Side-chain substitutions in a nanobody modelled against an Hpt domain

A helical surface that mixes hydrocarbon side chains with acids, bases and histidines poses a chemical problem: a binder must cover the nonpolar parts without leaving buried polar groups unpaired. The target here, an Hpt domain-containing protein from Cyanophyceae, presented such a surface to a 126-residue nanobody. All structures and outcomes below were computed, so every statement about binding is a prediction.

Target sequence: MGNCESMTSPIDWDYLAALSGGDREFEMELLQTFVEDAQERLQTLANAVNQGNIEQIKRDAHHLKGASGNVGITAMQTIAAQLEQSTTPQTLAQAKALVEELQRLFATVASEVSA

Starting nanobody: QVQLQESGGGLVQAGGSLRLSCAASGSISGIFVAGWYRQAPGKEREFVAGIDIVGRTDYADSVKGRFTISRDNAKNTVYLQMNSLKPEDTAVYYCAVSEHLFRYSRFRNEDEYDYWGQGTQVTVSS

Predicted starting complex, target first:
């Protein structure tokens, strides 16, 4: 029984239900915690890209990869993994594009969690 | 690749307090579950307290109401505030952490923890 939002959502609700045993209050607490954490981390990540700070980009990407995967947001996890693995001084334009994609996806997640 | 450093142990009189700290360093993406275990001489290691990333906690019956687990995510650090200490609390205390969430917040499953500290001695004299 899929909700239209669940079928188009970046949030893997089936994963969360399996993790929580159907405890929706816990699932929402996890997602709210993720939204707060990721909002902060995306801000530092964007600044690191603007500064060309490769090590900070990789640290922030590593954090977002772990946080996204733990709460079932695989699309963000995948982009964060790519950012962590592929960023060099020579690929900063690609890193900027990946961060912009992360920001767009995060906005969708945050909107869905607030609704 | 992740190291845990426990601190804050020592000798204290019965009725006293200690605060243990466990700082995670290295390539950790975050502490999603943390726990404290203890082992007294001649006894098996036992669960003391656990906490997850949303702040849900679990405590062993023997410490409930006296011990408080807490966390500082910005510092990747977990704490155990131990009040009203008794001689039977004497043990080596171990920090354990995981970079993944446990199903149903099952803090007591030792096999689920990814990393363990070296332990810190707590001695409570009467």
């Amino acid at each position: 029984m899929g909700n239209c939002e669940s079928m188009t959502s970046p949030i893997d609700w089936d994963y969360l239900a399996a993790l929580s045993g159907g405890d929706r209050e816990f699932e929402m607490e996890l997602l709210q915690t993720f939204v707060e954490d990721a909002q902060e981390r995306l801000q530092t990540l964007a600044n690191a890209v603007n500064q060309g700070n490769i090590e900070q980009i990789k640290r922030d990407a590593h954090h977002l990869k772990g946080a996204s995967g733990n709460v079932g947001i695989t699309a963000m996890q995948t982009i964060a993994a790519q950012l962590e693995q592929s960023t060099t001084p020579q690929t900063l334009a690609q890193a900027k594009a990946l961060v912009e994609e992360l920001q767009r996806l995060f906005a969708t997640v945050a909107s869905e969690v607030s609704a | 690749q992740v190291q845990l450093q426990e601190s804050g142990g020592g000798l204290v009189q019965a009725g006293g307090s200690l605060r243990l700290s466990c700082a995670a360093s290295g390539s950790i993406s975050g502490i999603f579950v943390a726990g404290w275990y203890r082992q007294a001489p001649g006894k098996e290691r036992e669960f003391v307290a656990g906490i997850d990333i949303v702040g849900r906690t679990d405590y062993a019956d023997s410490v409930k109401g006296r011990f408080t687990i807490s966390r500082d995510n910005a510092k990747n650090t977990v704490y155990l505030q131990m009040n009203s200490l008794k001689p039977e609390d004497t043990a080596v205390y171990y920090c354990a952490v995981s970079e993944h969430l446990f199903r149903y917040s099952r803090f007591r499953n030792e096999d689920e923890y990814d990393y363990w500290g070296q332990g810190t001695q707590v001695t409570v004299s009467s």

Residues are numbered sequentially along each chain, without an antibody numbering scheme. In the starting model, CDR1 lay by target H62, H63, A67 and N70, CDR2 by F26, E29 and L30, and CDR3 by L19, L30 and N70. Every substitution was made in the nanobody, and each trial was compared with the baseline, the best design up to that point.

Trial 1 combined S29V and F32M in CDR1. S29 had rested on target H62 and made a backbone hydrogen bond to H63, while F32 lay against A67 and N70. The modelled interface deteriorated sharply. No reliable pose emerged, so the loss of the hydroxyl could not be separated from that of the aromatic ring.

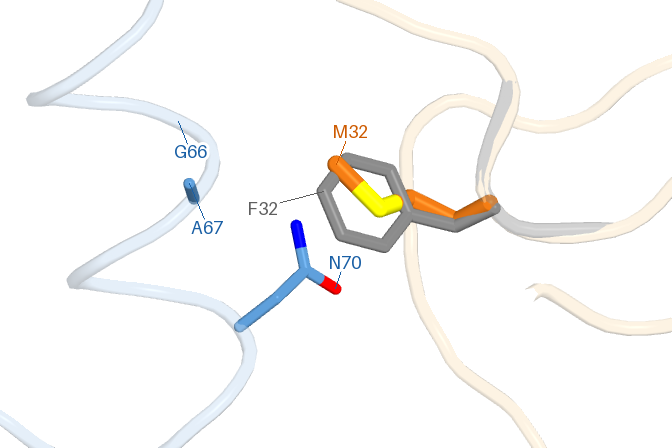
F32M overlaid on the earlier pose near target G66, A67 and N70, with the old side chain gray, the new one orange and target residues blue. Dashes in these pictures mark polar contacts in a single prediction; only those that persist from model to model count as bonds in the text.

Trial 2 paired E99F with Y104F in CDR3. The backbone of E99 had hydrogen-bonded to target N70, and Y104 had contacted S20 and G21 and shared a backbone hydrogen bond with L19. The variant was far inferior by the score and could not be placed with confidence. Both original bonds used the main chain, so their chemistry offered no direct explanation.

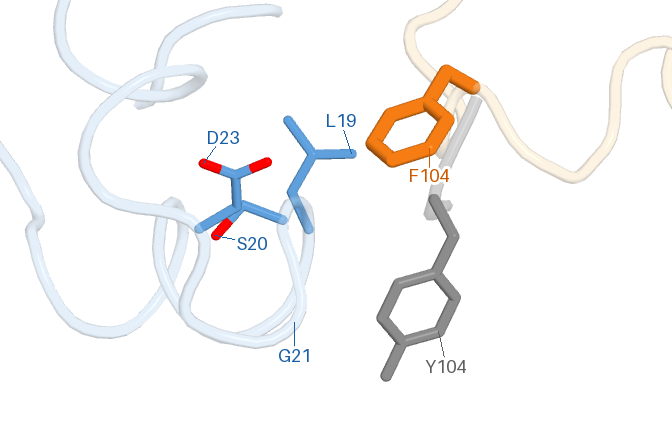
Y104F overlaid on the earlier pose near target L19, S20, G21 and D23.

Trial 3 introduced S29F alone, at the serine beside target H62 and H63. The modelled interface deteriorated. The ring touched H62, H63 and G66 and the backbone bond to H63 survived, but nanobody Y104 lost its bond to L19 and its packing against G21. The bulk may have shifted the nanobody, gaining contact in one loop at another's expense.

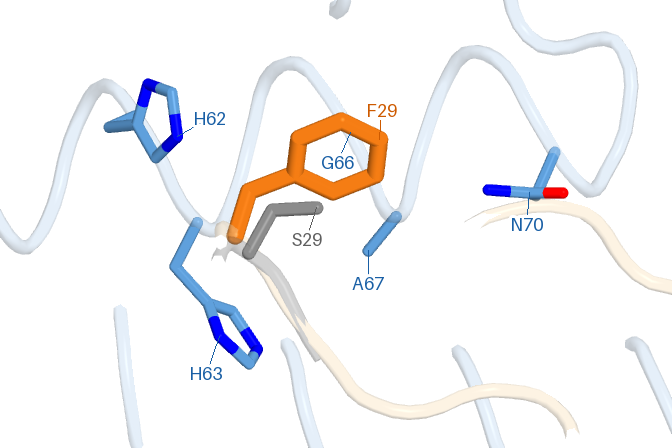
S29F beside target H62, H63, G66, A67 and N70.

Trial 4 made the CDR1 substitution S27M, where serine had offered only a backbone hydrogen bond to target H62. The modelled interface improved, and this design became the baseline. Methionine kept the bond and also lay against R59 and H62. Its long, flexible side chain probably covered arginine and histidine surfaces beyond the reach of serine.

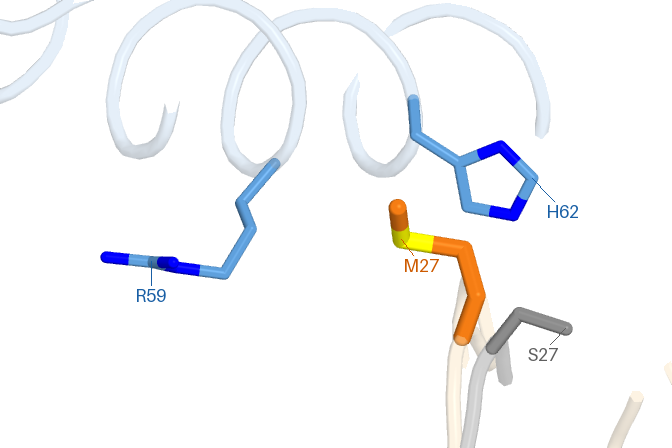
S27M beside target R59 and H62.

Trial 5 brought D52G and V54L into CDR2. D52 had only grazed target F26, whereas V54 sat against F26, E29 and L30. By the score the result was much inferior, and no dependable pose was found. Glycine could have loosened the loop, or leucine could have fitted the valine's site poorly.

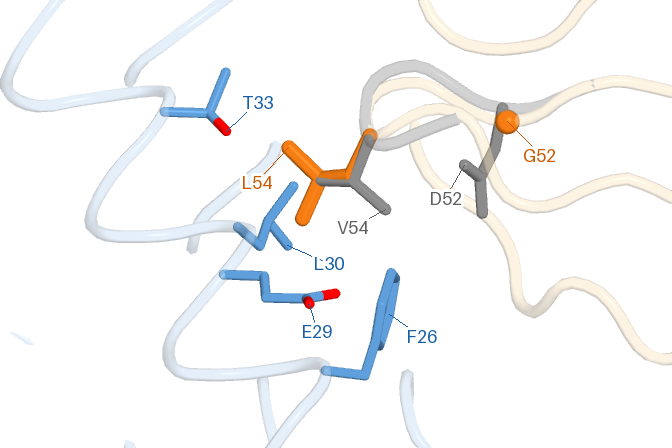
V54L and D52G overlaid on the earlier pose near target F26, E29, L30 and T33.

Trial 6 tested Y104P, replacing a tyrosine that in this baseline only brushed target L19 and G21. The modelled interface deteriorated. Proline made no persistent contact with the target. So little contact was lost that the cause remained unclear.

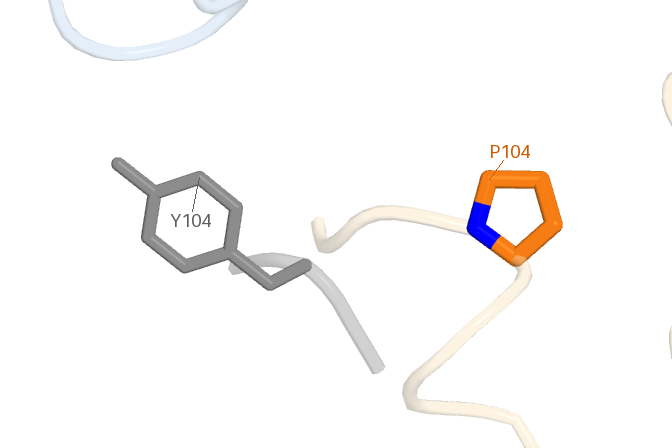
Y104P, with the old binder overlaid on the new pose and no target residue close enough to draw.

Trial 7 combined the reversion M27S with V54I. M27 had covered target R59 and H62, with a backbone bond to the latter, and V54 had touched F26, E29 and L30. A large deterioration of the modelled interface followed, with no trustworthy pose. Giving up the methionine's gain probably contributed, but the share due to isoleucine was unknown.

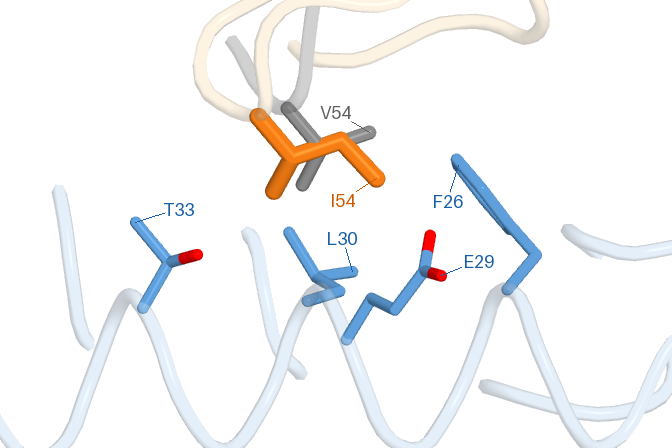
V54I near target F26, E29, L30 and T33.

Trial 8 joined V54I to L101F. Besides the valine's contacts with target F26, E29 and L30, this involved CDR3 residue L101, which lay on L19 and L30 and bonded to N70 through its backbone. The pair was inferior by the score. I54 retained F26 and E29, and F101 touched L19 and F26 and kept the N70 bond, but neither packed against target L30. The larger side chains may have fitted this nonpolar patch less closely, though neither was isolated.

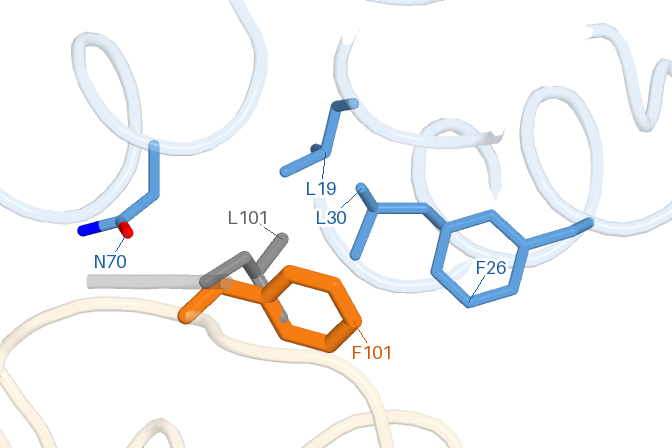
L101F beside target L19, F26, L30 and N70.

Trial 9 placed I28M and S29P in CDR1. I28 had made marginal contact with target H62, and S29 had met both H62 and H63. The modelled interface deteriorated greatly, and the pose became uncertain. Proline removes a hydroxyl and a backbone NH and restricts the loop, a plausible cause, although the methionine could not be excluded.

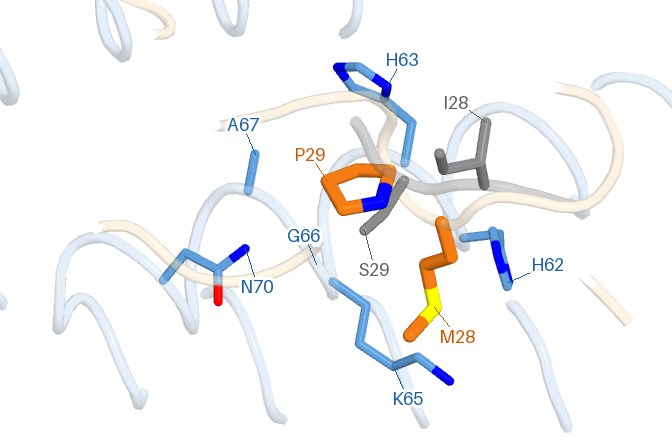
S29P and I28M near target H62, H63, K65, G66, A67 and N70.

Trial 10 made G30L at a CDR1 glycine with no lasting target contact. This design was superior by the score and became the baseline, alongside the retained M27. The leucine lay against target D37, H63 and A67. Nanobody F32 gained contacts with target L30 and V71, and S29 exchanged its own backbone bond to H63 for a bond to that residue's backbone. Leucine apparently filled a vacant space and helped seat the neighbouring residues.

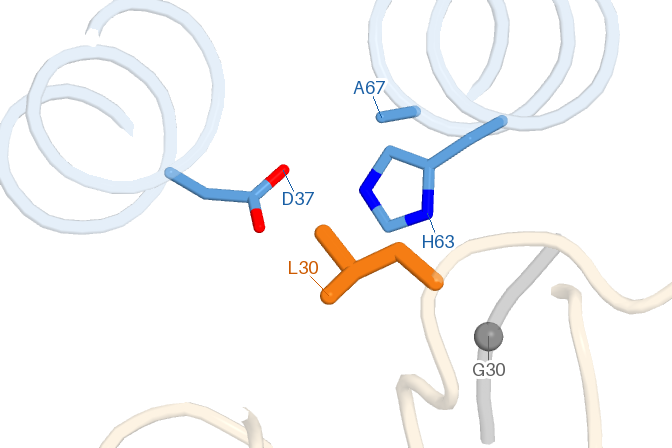
G30L beside target D37, H63 and A67.

Trial 11 combined L30I with I53M. Nanobody L30 had touched target D37, H63 and A67, and I53 in CDR2 had rested on T33. The modelled interface deteriorated. I30 no longer reached D37, while M53 kept T33 and added target L30. Nanobody S29 regained its backbone bond to H63, but F32 lost target L30 and R103 lost a bond to the A18 backbone. Isoleucine's branching may have shortened its reach, or methionine may have displaced F32.

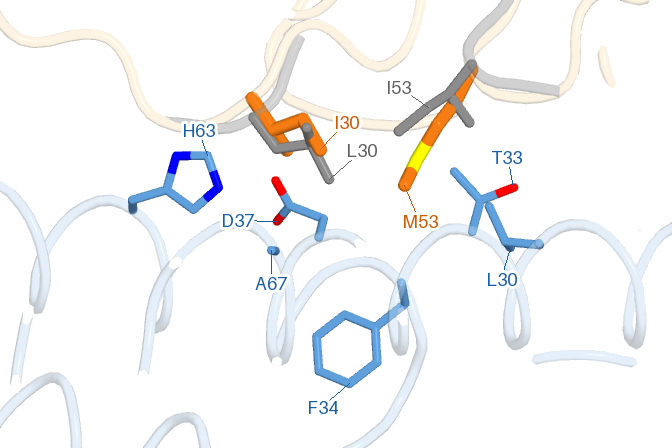
L30I and I53M beside target L30, T33, F34, D37, H63 and A67.

Trial 12 applied L30S to the same leucine between target D37, H63 and A67. The score placed the variant as inferior. Serine hydrogen-bonded to H63 but gave up the leucine's packing. Nanobody S29 now rested on H63 without bonding to its backbone, and F32 lost target L30 and V71. A new hydrogen bond seemed insufficient to replace the nonpolar bulk.

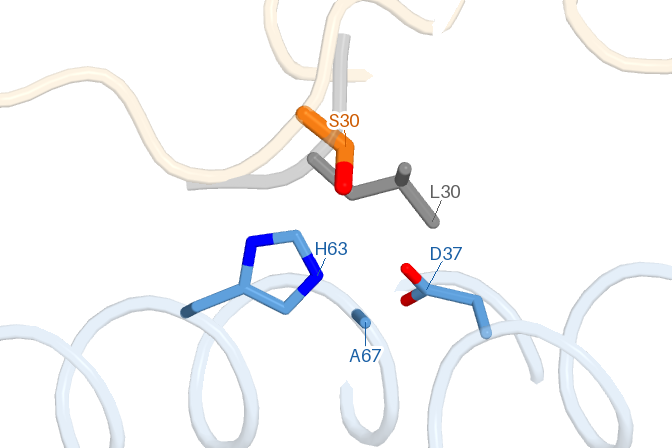
L30S beside target D37, H63 and A67.

Trial 13 made M27S alone. The methionine by now covered target K58, R59 and H62 and retained its backbone bond to H62. The modelled interface deteriorated. Serine scarcely reached H62, which supported the inference from trial 4 that a long side chain suited this position.

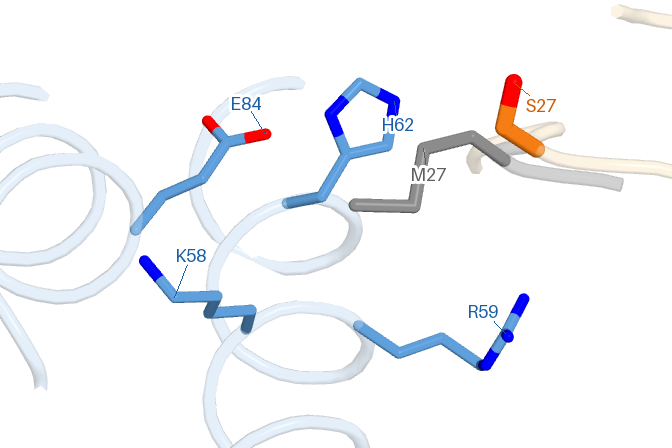
M27S near target K58, R59, H62 and E84.

Trial 14 introduced L30D in place of the leucine contacting target D37, H63 and A67. The design was far inferior by the score. Aspartate touched and hydrogen-bonded to H63 but brought its negative charge close to D37. As with serine, nanobody S29 lost its bond to the H63 backbone and F32 lost target L30 and V71. Charge repulsion probably explained the greater penalty.

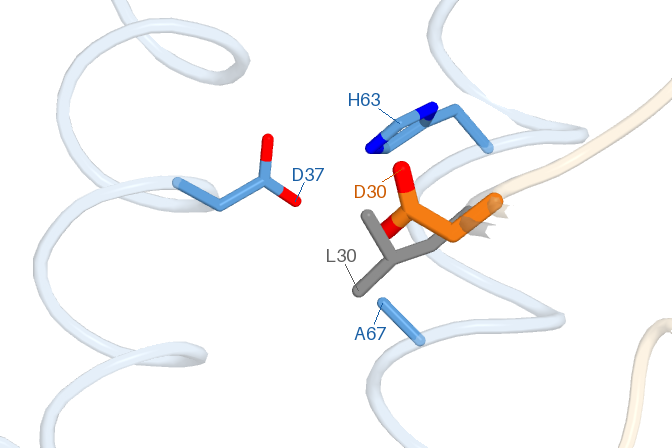
L30D beside target D37, H63 and A67.

Trial 15 paired L101I with Y104P. L101 had lain against target L19, F26 and L30 with a backbone bond to N70, while Y104 no longer had any consistent contact. The modelled interface improved, and both substitutions were kept. I101 held L19, F26 and the N70 bond but lost target L30, and P104 formed no stable contact, so the contacts did not explain the gain. Proline alone had been unfavourable in trial 6, but on a different baseline, and neither substitution could be credited individually.

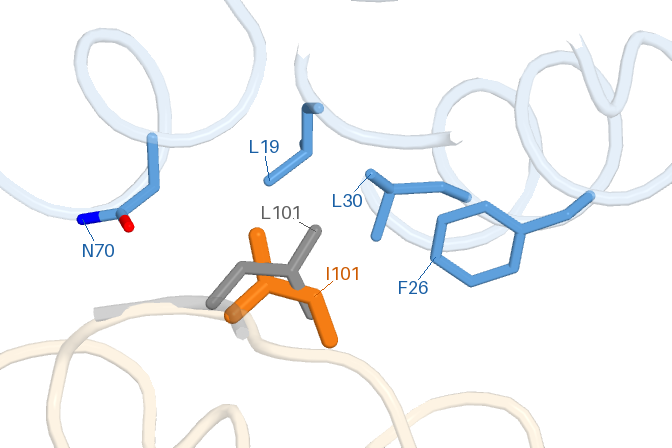
L101I beside target L19, F26, L30 and N70.

The best design overall carried S27M, G30L, L101I and Y104P. It was far superior to the starting nanobody by the score, and its interface was predicted with confidence.

Final nanobody: QVQLQESGGGLVQAGGSLRLSCAASGMISLIFVAGWYRQAPGKEREFVAGIDIVGRTDYADSVKGRFTISRDNAKNTVYLQMNSLKPEDTAVYYCAVSEHIFRPSRFRNEDEYDYWGQGTQVTVSS

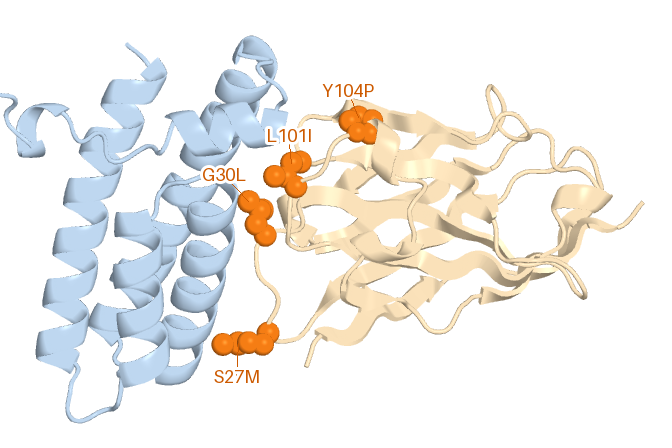
The final complex, with the target pale blue, the nanobody pale orange and side chains that differ from the start shown as orange spheres.

For this target, the predictions favoured nonpolar coverage from CDR1, with the clearest evidence at nanobody positions 27 and 30. Position 27 preferred a long, flexible methionine across target K58, R59 and H62, and position 30 a leucine against D37, H63 and A67. Between them, the small S29 bonded to the target backbone at H63 and A67, while F32 covered target L30, A67, N70 and V71.

The other loops supplied branched aliphatic side chains, with I53 on target T33, V54 on F26, E29 and L30, and I101 on L19 and F26. Nanobody R56 also lay on F26, and the backbones of E99 and I101 bonded to target N70. These preferences were less certain, because the positions were varied only in pairs or not at all.

The predictions argued against serine at nanobody positions 27 and 30, a bulky ring at 29 and, most clearly, an acid at 30 facing target D37. Every variant that enlarged V54 also fared worse, though always with a second substitution. Added contacts or hydrogen bonds were not enough in themselves, and they were best judged together with what the rest of the interface lost.